# Reading the interface between an antibody and usherin

A tryptophan sits at the start of a proline-rich loop in a fibronectin type-III domain of human usherin. That loop, a nearby pair of glutamates and a partly hydrophobic strand surface made up the site for this antibody Fv. All structures and binding effects here are model predictions, not experimental findings.

Target sequence: APQEVQPPVAKSLPSSLLLSWNPPKKANGIITQYCLYMDGRLIYSGSEENYIVTDLAVFTPHQFLLSACTHVGCTNSSWVLLYTAQLPPE

Starting design: VH: QITLKESGPTLVKPTQTLTLTCTFSGFSLDDVNIKVSWIRQPPGKALEWLASINSDGRTFNNPSLKSRLTVTKDTSKNQVVLTMTNMDPVDTATYYCAREVRDGPGFIPFDIWGQGTLVTVSS VL: DIQMTQSPSSLSTSVGDRVTITCRASQDIFDALAWYQQKPGKAPKLLIYAADNLQSGVASRFSGSGSGTDFTFTISSLQPEDVATYFCQQSRRRPYTFGQGTKLEIK

Structure prediction before any mutation:
Amino acid sequence: APQEVQPPVAKSLPSSLLLSWNPPKKANGIITQYCLYMDGRLIYSGSEENYIVTDLAVFTPHQFLLSACTHVGCTNSSWVLLYTAQLPPE
Amino acid sequence: QITLKESGPTLVKPTQTLTLTCTFSGFSLDDVNIKVSWIRQPPGKALEWLASINSDGRTFNNPSLKSRLTVTKDTSKNQVVLTMTNMDPVDTATYYCAREVRDGPGFIPFDIWGQGTLVTVSS
Amino acid sequence: DIQMTQSPSSLSTSVGDRVTITCRASQDIFDALAWYQQKPGKAPKLLIYAADNLQSGVASRFSGSGSGTDFTFTISSLQPEDVATYFCQQSRRRPYTFGQGTKLEIK
Repeated sequence: APQEVQPPVAKSLPSSLLLSWNPPKKANGIITQYCLYMDGRLIYSGSEENYIVTDLAVFTPHQFLLSACTHVGCTNSSWVLLYTAQLPPE
Repeated sequence: QITLKESGPTLVKPTQTLTLTCTFSGFSLDDVNIKVSWIRQPPGKALEWLASINSDGRTFNNPSLKSRLTVTKDTSKNQVVLTMTNMDPVDTATYYCAREVRDGPGFIPFDIWGQGTLVTVSS
Repeated sequence: DIQMTQSPSSLSTSVGDRVTITCRASQDIFDALAWYQQKPGKAPKLLIYAADNLQSGVASRFSGSGSGTDFTFTISSLQPEDVATYFCQQSRRRPYTFGQGTKLEIK
């Protein structure tokens, strides 16, 4: 199973989070898929290393966790708290 | 100092397989923040991304070239190798290797390039 | 695939002039847009990434702006050493794609 799975990072927009992540530091095999959880719900499963979440409230925190899988098993990252951006000043 | 250098044949015949090596220094492909890519430029034409390889060995190929491309790495030699099958005169181009590096939430695309090597496909 | 269209294809102007080159993506790429300079016989050089971030070691007369599908590259005051072909490139979605280039010359 993978080891040292890093949580996702994000570029923050007022109503969107542009998430991306790295492969695990110790993959221990070929990564077959990633699962991304937002606030405890699965929002993405696939082979890509990024995902965009839209239609979010401005300046609002969300918790994210990344799971990385090989054919042997999956390992979770720690949770990370990521905020949408504030609106630009007038 | 970070460098990349392409090496391999400069002339191949149609239908032959091209093998190019990117030798680099100043970084390791075991670094999860780094990817190495192959990009080509036919004379007078736009750049075309061919393939990338991650630290975990997973590769991503341009679908327009289908299964013609294979990219492998040898981390101990600081090398990435491109193999491209069934070469055709339209594949005549300068071939580059380049790296991407993570900067916060994203990657800086192709921040350092090799000098390139011209490969001519001609009978 | 995301197609990148640059305008103009070539440009001839004078030292000291402001130069503007545009790039349009066929799909929303957010800010995942880079600009490169390429001189004859040389590899491309990264100037701008993430639409508006100046790469380290690049002169401050170069800048970029835009998001979504419409992007602009600017040279505030053209210098003789800026004669080159300039390319945009999107990195939002594989396959990564490049614009056809803008050849910049001095009158």

H: and L: mark the antibody's heavy and light chains, and unprefixed residues are the target's. Numbering is sequential along each chain. Each design was built from, and compared with, the best so far, called the reference.

## CDR-H2 and the proline-rich loop

The first design put asparagine in place of H:Asp56, which lay against Pro23. It was predicted to associate far more readily than the start and became the reference. The asparagine also reached Ile30 and Ile31 and hydrogen-bonded to the backbone of Gly29 and Ile31. Unlike a carboxylate, an amide can donate hydrogen bonds, which probably suited this loop.

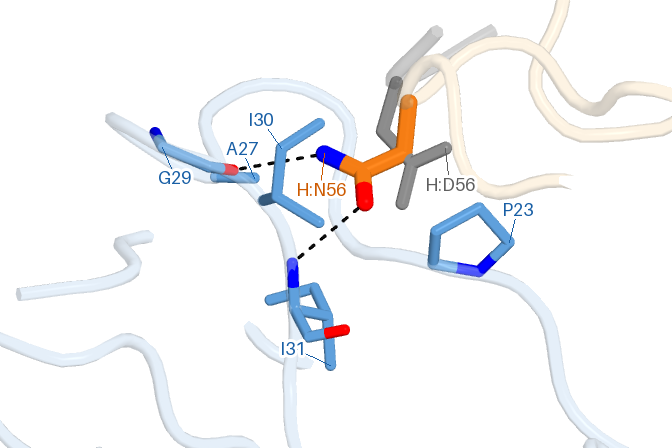
Asparagine (orange) in place of H:Asp56 (gray), with target residues Pro23, Gly29, Ile30 and Ile31 in blue. Each close-up shows one of several predicted models, with close polar atoms joined by dashes; the text follows the consensus of the predictions, so the two can differ.

Next came tyrosine in place of that backbone-bonded H:Asn56. Predicted binding worsened sharply. No reliable pose emerged, perhaps because the ring could not fit where the amide had.

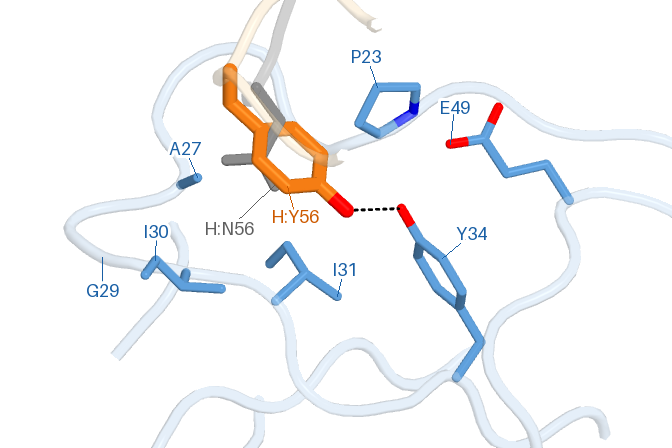
Tyrosine in place of H:Asn56, near Pro23, Ile31 and Tyr34.

## Around Lys11, Lys25 and Glu49

Tryptophan in place of H:Val32, which touched Asn22, Pro23 and Lys25, came with arginine in place of L:Asp31, the salt-bridge partner of Lys11. As modeled, the pair greatly impaired binding. The pose was uncertain, and either crowding or repulsion from Lys11 could have been responsible.

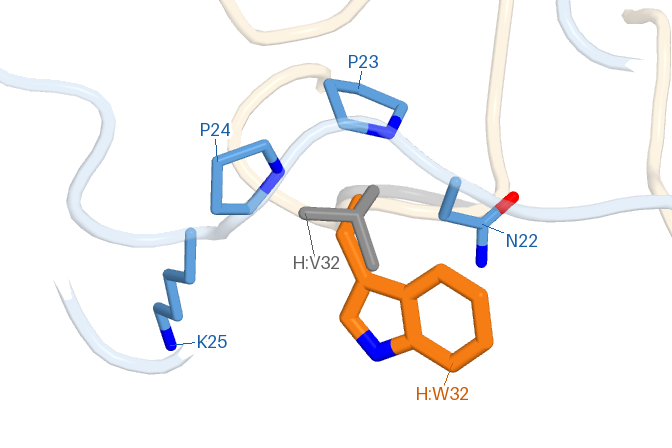
Tryptophan in place of H:Val32, overlaid on the reference pose beside Asn22, Pro23 and Lys25.

Phenylalanine in place of H:Asn54, which hydrogen-bonded to Glu49, accompanied aspartate in place of the loop-binding H:Asn56. The antibody was expected to be far less able to bind. It had no dependable pose, plausibly because both positions lost their side-chain donors.

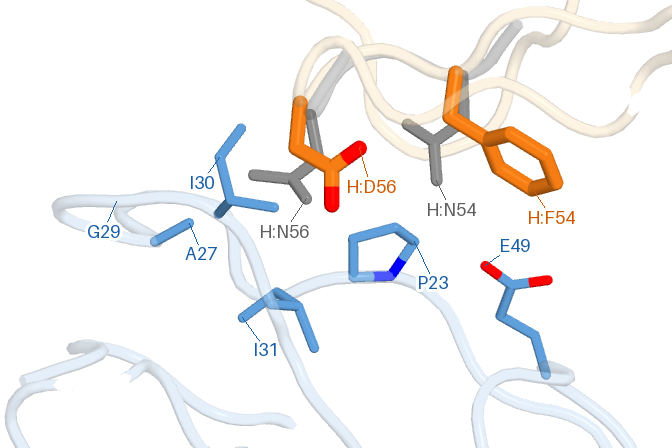
Phenylalanine in place of H:Asn54 and aspartate in place of H:Asn56, near Ile31 and Glu49.

Glutamate in place of L:Asp31 lengthened the partner of Lys11. This design was predicted to associate far less readily and could not be placed with confidence. Since the charge was unchanged, the salt bridge's geometry probably mattered.

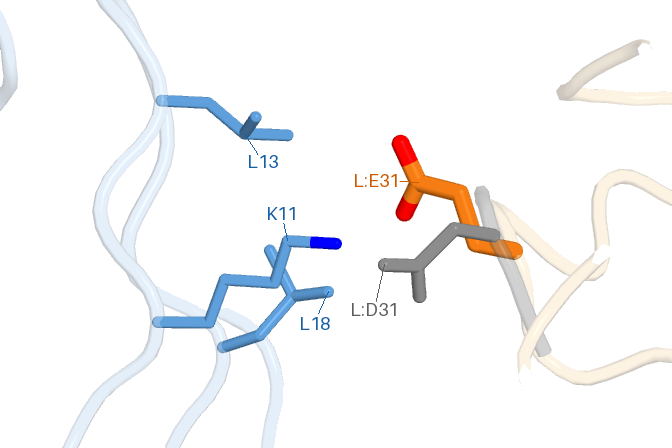
Glutamate in place of L:Asp31, near Lys11, Leu13 and Leu18.

## The CDR3 loops and their neighbors

Serine went in place of H:Arg102, which rested on Trp21 and hydrogen-bonded to Asn22. Computed binding fell steeply. Serine only grazed Asn22, apparently too short to span the gap, and H:Asn56 lost its packing against Ile30 and Ile31.

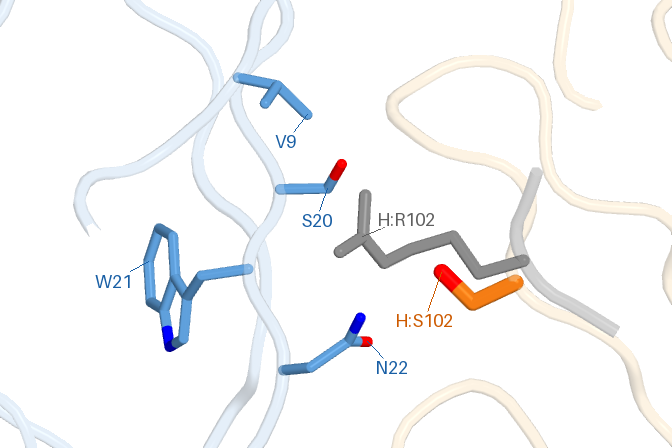
Serine in place of H:Arg102, near Ser20, Trp21 and Asn22.

Histidine in place of H:Gly104, which skimmed Val9 and Ser20, was paired with aspartate in place of the loop-binding H:Asn56. In the model, this severely impaired binding. No clear pose resulted, and the aspartate alone might explain the loss.

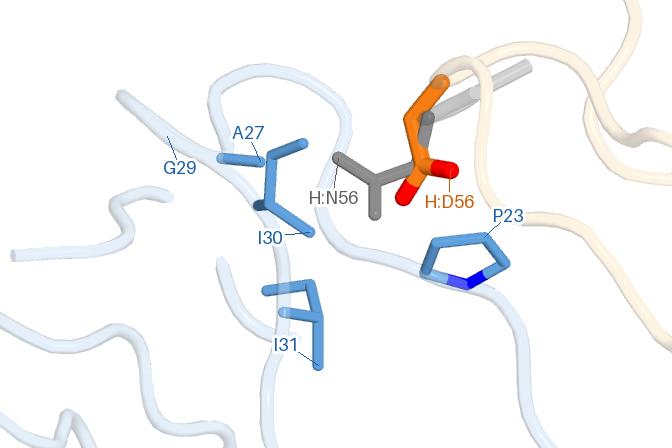
Aspartate in place of H:Asn56, near Pro23, Gly29 and Ile31.

Valine in place of L:Arg92, which leaned on Ile52, joined tyrosine in place of H:Asn56. The prediction left the antibody far less able to bind. Valine kept the Ile52 contact, while tyrosine bonded to the backbone of Pro24 and Lys25, possibly a poor exchange for Gly29 and Ile31.

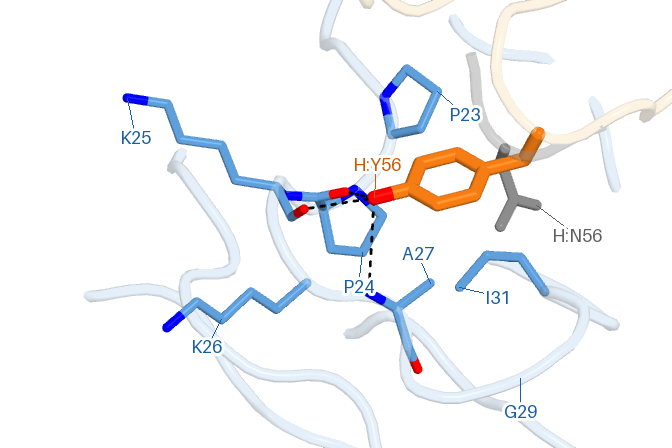
Tyrosine in place of H:Asn56, near Pro23, Pro24, Lys25 and Ala27.

Histidine in place of H:Pro105, which sat against Ala10 and Lys11, came with leucine in place of L:Arg92, beside Ile52. The design was predicted to associate about as readily as the reference, which was retained. Leucine still met Ile52, histidine found no lasting partner, and H:Arg102 shifted from Trp21 and Asn22 to Ser20. The proline's contacts seemed dispensable, though opposing effects could have canceled.

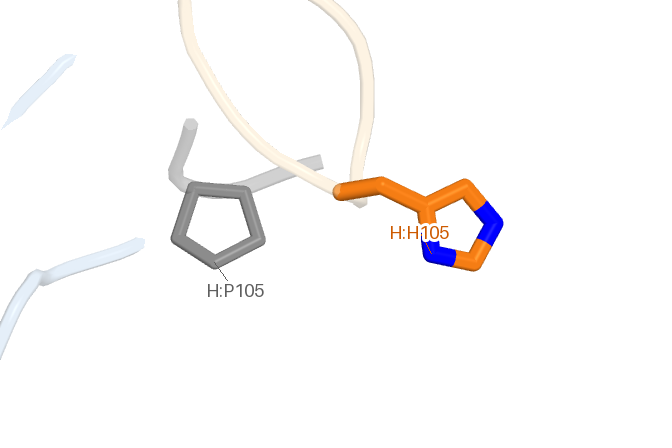
Histidine in place of H:Pro105, with the reference overlaid on the new pose.

Another design combined phenylalanine in place of H:Asn56, at the loop, with tryptophan in place of H:Pro105, at the strand. Predicted binding worsened greatly, with no trustworthy pose. Losing the asparagine's backbone bonds was a likely contributor.

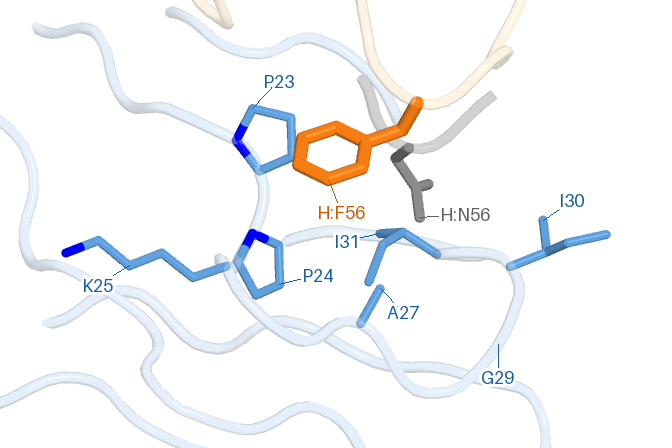
Phenylalanine in place of H:Asn56, near Pro23, Gly29 and Ile31.

Histidine in place of L:Arg92, on Ile52, accompanied phenylalanine in place of L:Arg94, which formed a salt bridge with Glu48. Modeled together, they strongly impaired binding. The pose was unresolved. Phenylalanine cannot form that bridge, but neither replacement was tested alone.

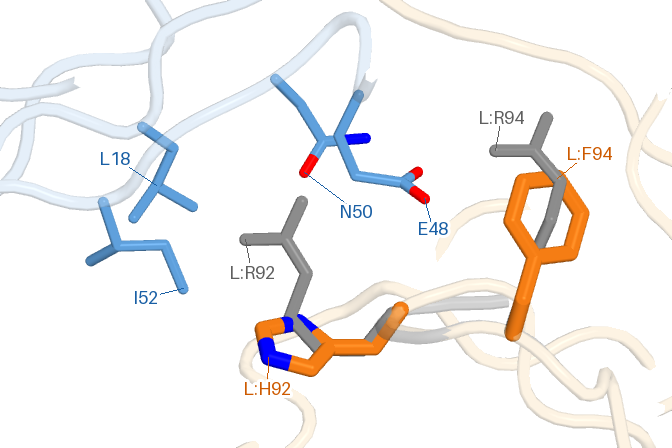
Histidine in place of L:Arg92 and phenylalanine in place of L:Arg94, overlaid on the reference pose near Glu48 and Ile52.

Leucine went in place of H:Arg102, the partner of Trp21 and Asn22. It was expected to leave the antibody much less able to bind, and no convincing pose appeared. Taken with serine, this suggested a need for both reach and a hydrogen-bonding tip.

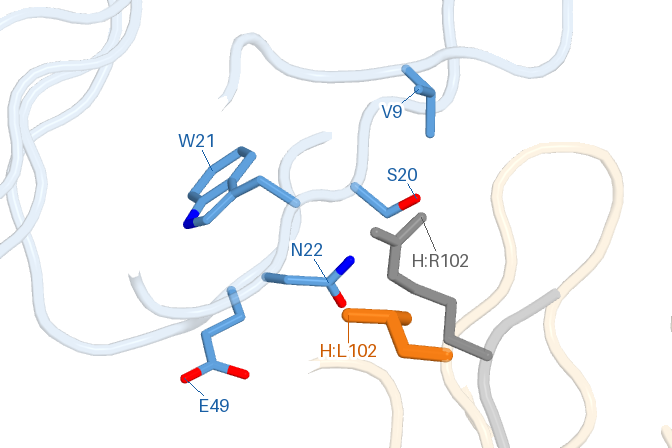
Leucine in place of H:Arg102, near Ser20, Trp21 and Asn22.

## The heavy chain from Glu49 to Ala10

Tryptophan went in place of H:Phe60, which only brushed Ser47, Glu48 and Glu49. This design was predicted to associate more readily and became the reference. The larger ring settled against Glu49, probably filling space left by phenylalanine, and H:Arg102 gained a hydrogen bond to Ser20.

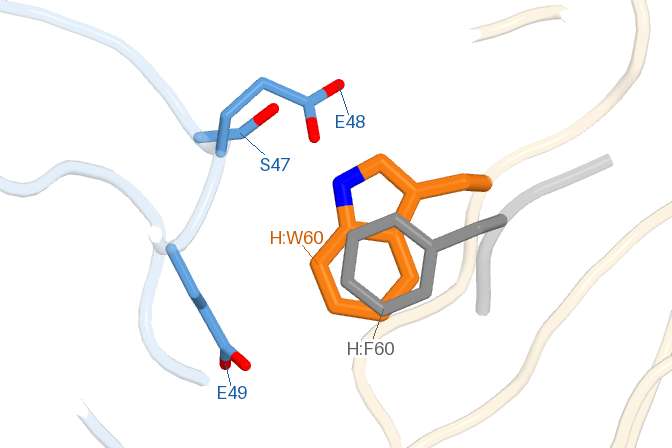
Tryptophan in place of H:Phe60, near Ser47, Glu48 and Glu49.

On that background came aspartate in place of H:Asn56, still bonded to Gly29 and Ile31. Computed binding dropped sharply. Aspartate made only glancing contact with the loop, although H:Arg58 picked up a bond to the Ile31 backbone. With size nearly unchanged, the added charge and missing donor were the likely causes.

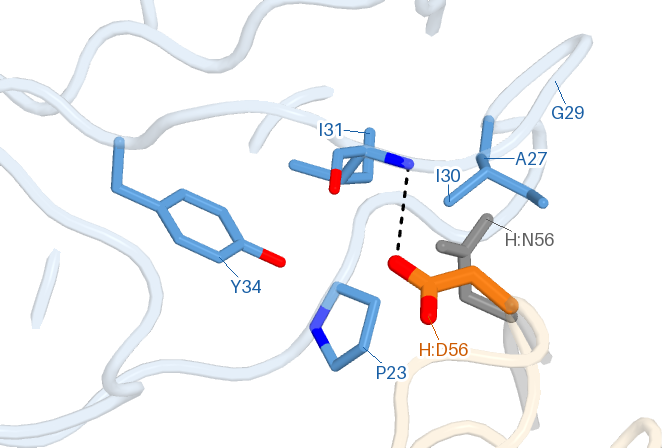
Aspartate in place of H:Asn56, near Pro23, Ile30, Ile31 and Tyr34.

Threonine went in place of H:Pro105, which touched Ala10 and Lys11. Modeled binding appeared essentially unaffected, and the reference stood. Threonine lay against Val9 and Ala10, seemingly an even trade.

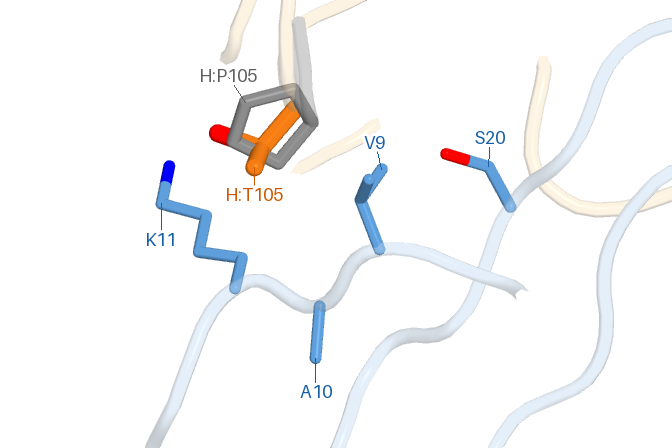
Threonine in place of H:Pro105, near Val9, Ala10 and Lys11.

Asparagine went in place of H:Trp60, which rested on Glu49. The antibody was predicted to be far less able to bind. Its pose was uncertain, but the ranking of tryptophan, phenylalanine and asparagine suggested that a broad ring helped here.

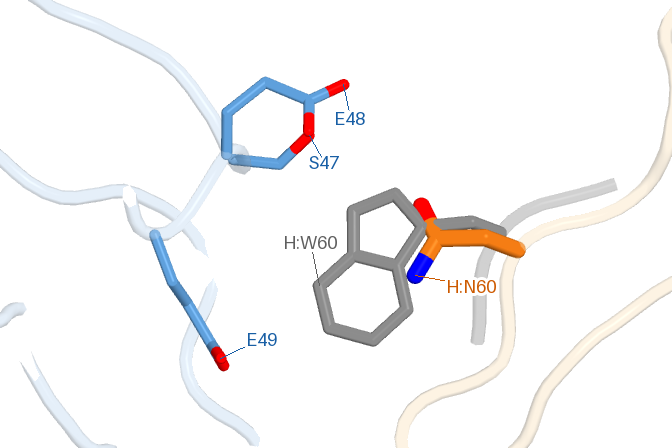
Asparagine in place of H:Trp60, near Ser47, Glu48 and Glu49.

## Asn22 and the Leu18 patch

Asparagine in place of H:Val32, which contacted Asn22, Pro23 and Lys25, came with leucine in place of L:Ala32, which had no consistent target contact. The design was predicted to associate more readily and became the reference. Asparagine kept valine's contacts and added hydrogen bonds to Asn22 and the Pro23 backbone, while leucine reached Leu18. The polar match, the hydrophobic one or both could explain the gain.

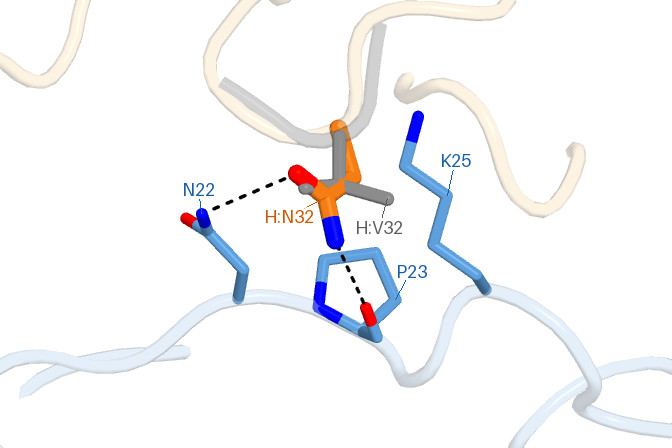
Asparagine in place of H:Val32, near Asn22, Pro23 and Lys25.

Tryptophan went in place of L:Arg92, which lay on Ile52. Predicted binding worsened. The ring touched Leu18, Tyr51 and Ile52, but L:Phe30 lost Leu18 and Thr54, suggesting that the two aromatics competed for one patch.

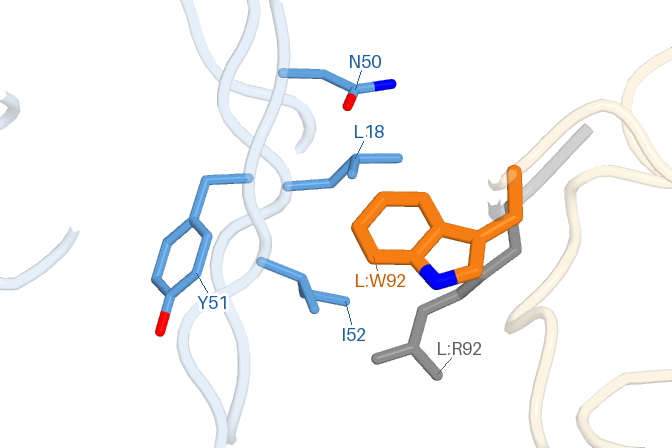
Tryptophan in place of L:Arg92, near Leu18, Tyr51 and Ile52.

## The whole interface

The best design carried H:Asn32, H:Asn56, H:Trp60 and L:Leu32. It was predicted to bind far better than the start, with a confidently modeled interface.

Final sequence: VH: QITLKESGPTLVKPTQTLTLTCTFSGFSLDDNNIKVSWIRQPPGKALEWLASINSNGRTWNNPSLKSRLTVTKDTSKNQVVLTMTNMDPVDTATYYCAREVRDGPGFIPFDIWGQGTLVTVSS VL: DIQMTQSPSSLSTSVGDRVTITCRASQDIFDLLAWYQQKPGKAPKLLIYAADNLQSGVASRFSGSGSGTDFTFTISSLQPEDVATYFCQQSRRRPYTFGQGTKLEIK

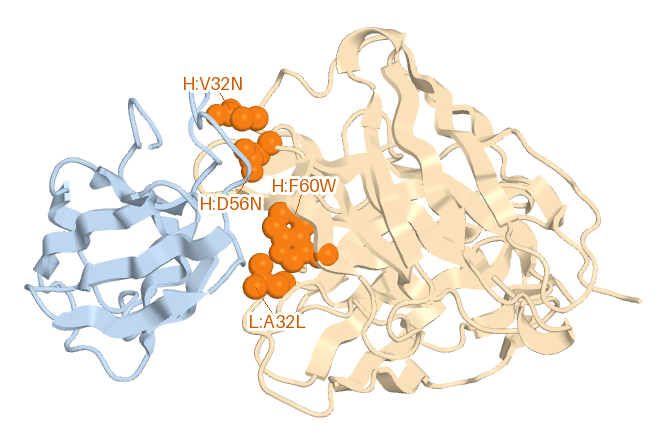
The final complex, with the target pale blue, the antibody pale orange and side chains that differ from the start as orange spheres.

The predictions most clearly favored a small, neutral hydrogen-bond donor, H:Asn56, against the backbone of Gly29 and Ile31. They also favored the long, polar H:Arg102 across Ser20 to Asn22, the broad ring of H:Trp60 on Glu49, and the short acid L:Asp31 at Lys11. The amide H:Asn32 and the hydrophobic L:Leu32 were favored as a pair. The best design also kept H:Lys35 and H:Asn54 at Glu49, L:Arg94 at Glu48 and L:Phe30 on the hydrophobic patch, though none was tested in isolation.

H:Pro105 tolerated some change. Elsewhere, the predictions argued against an acid or a ring in place of H:Asn56, shorter side chains in place of H:Arg102 or H:Trp60, a longer acid opposite Lys11, and bulk that gained contacts at a neighbor's expense.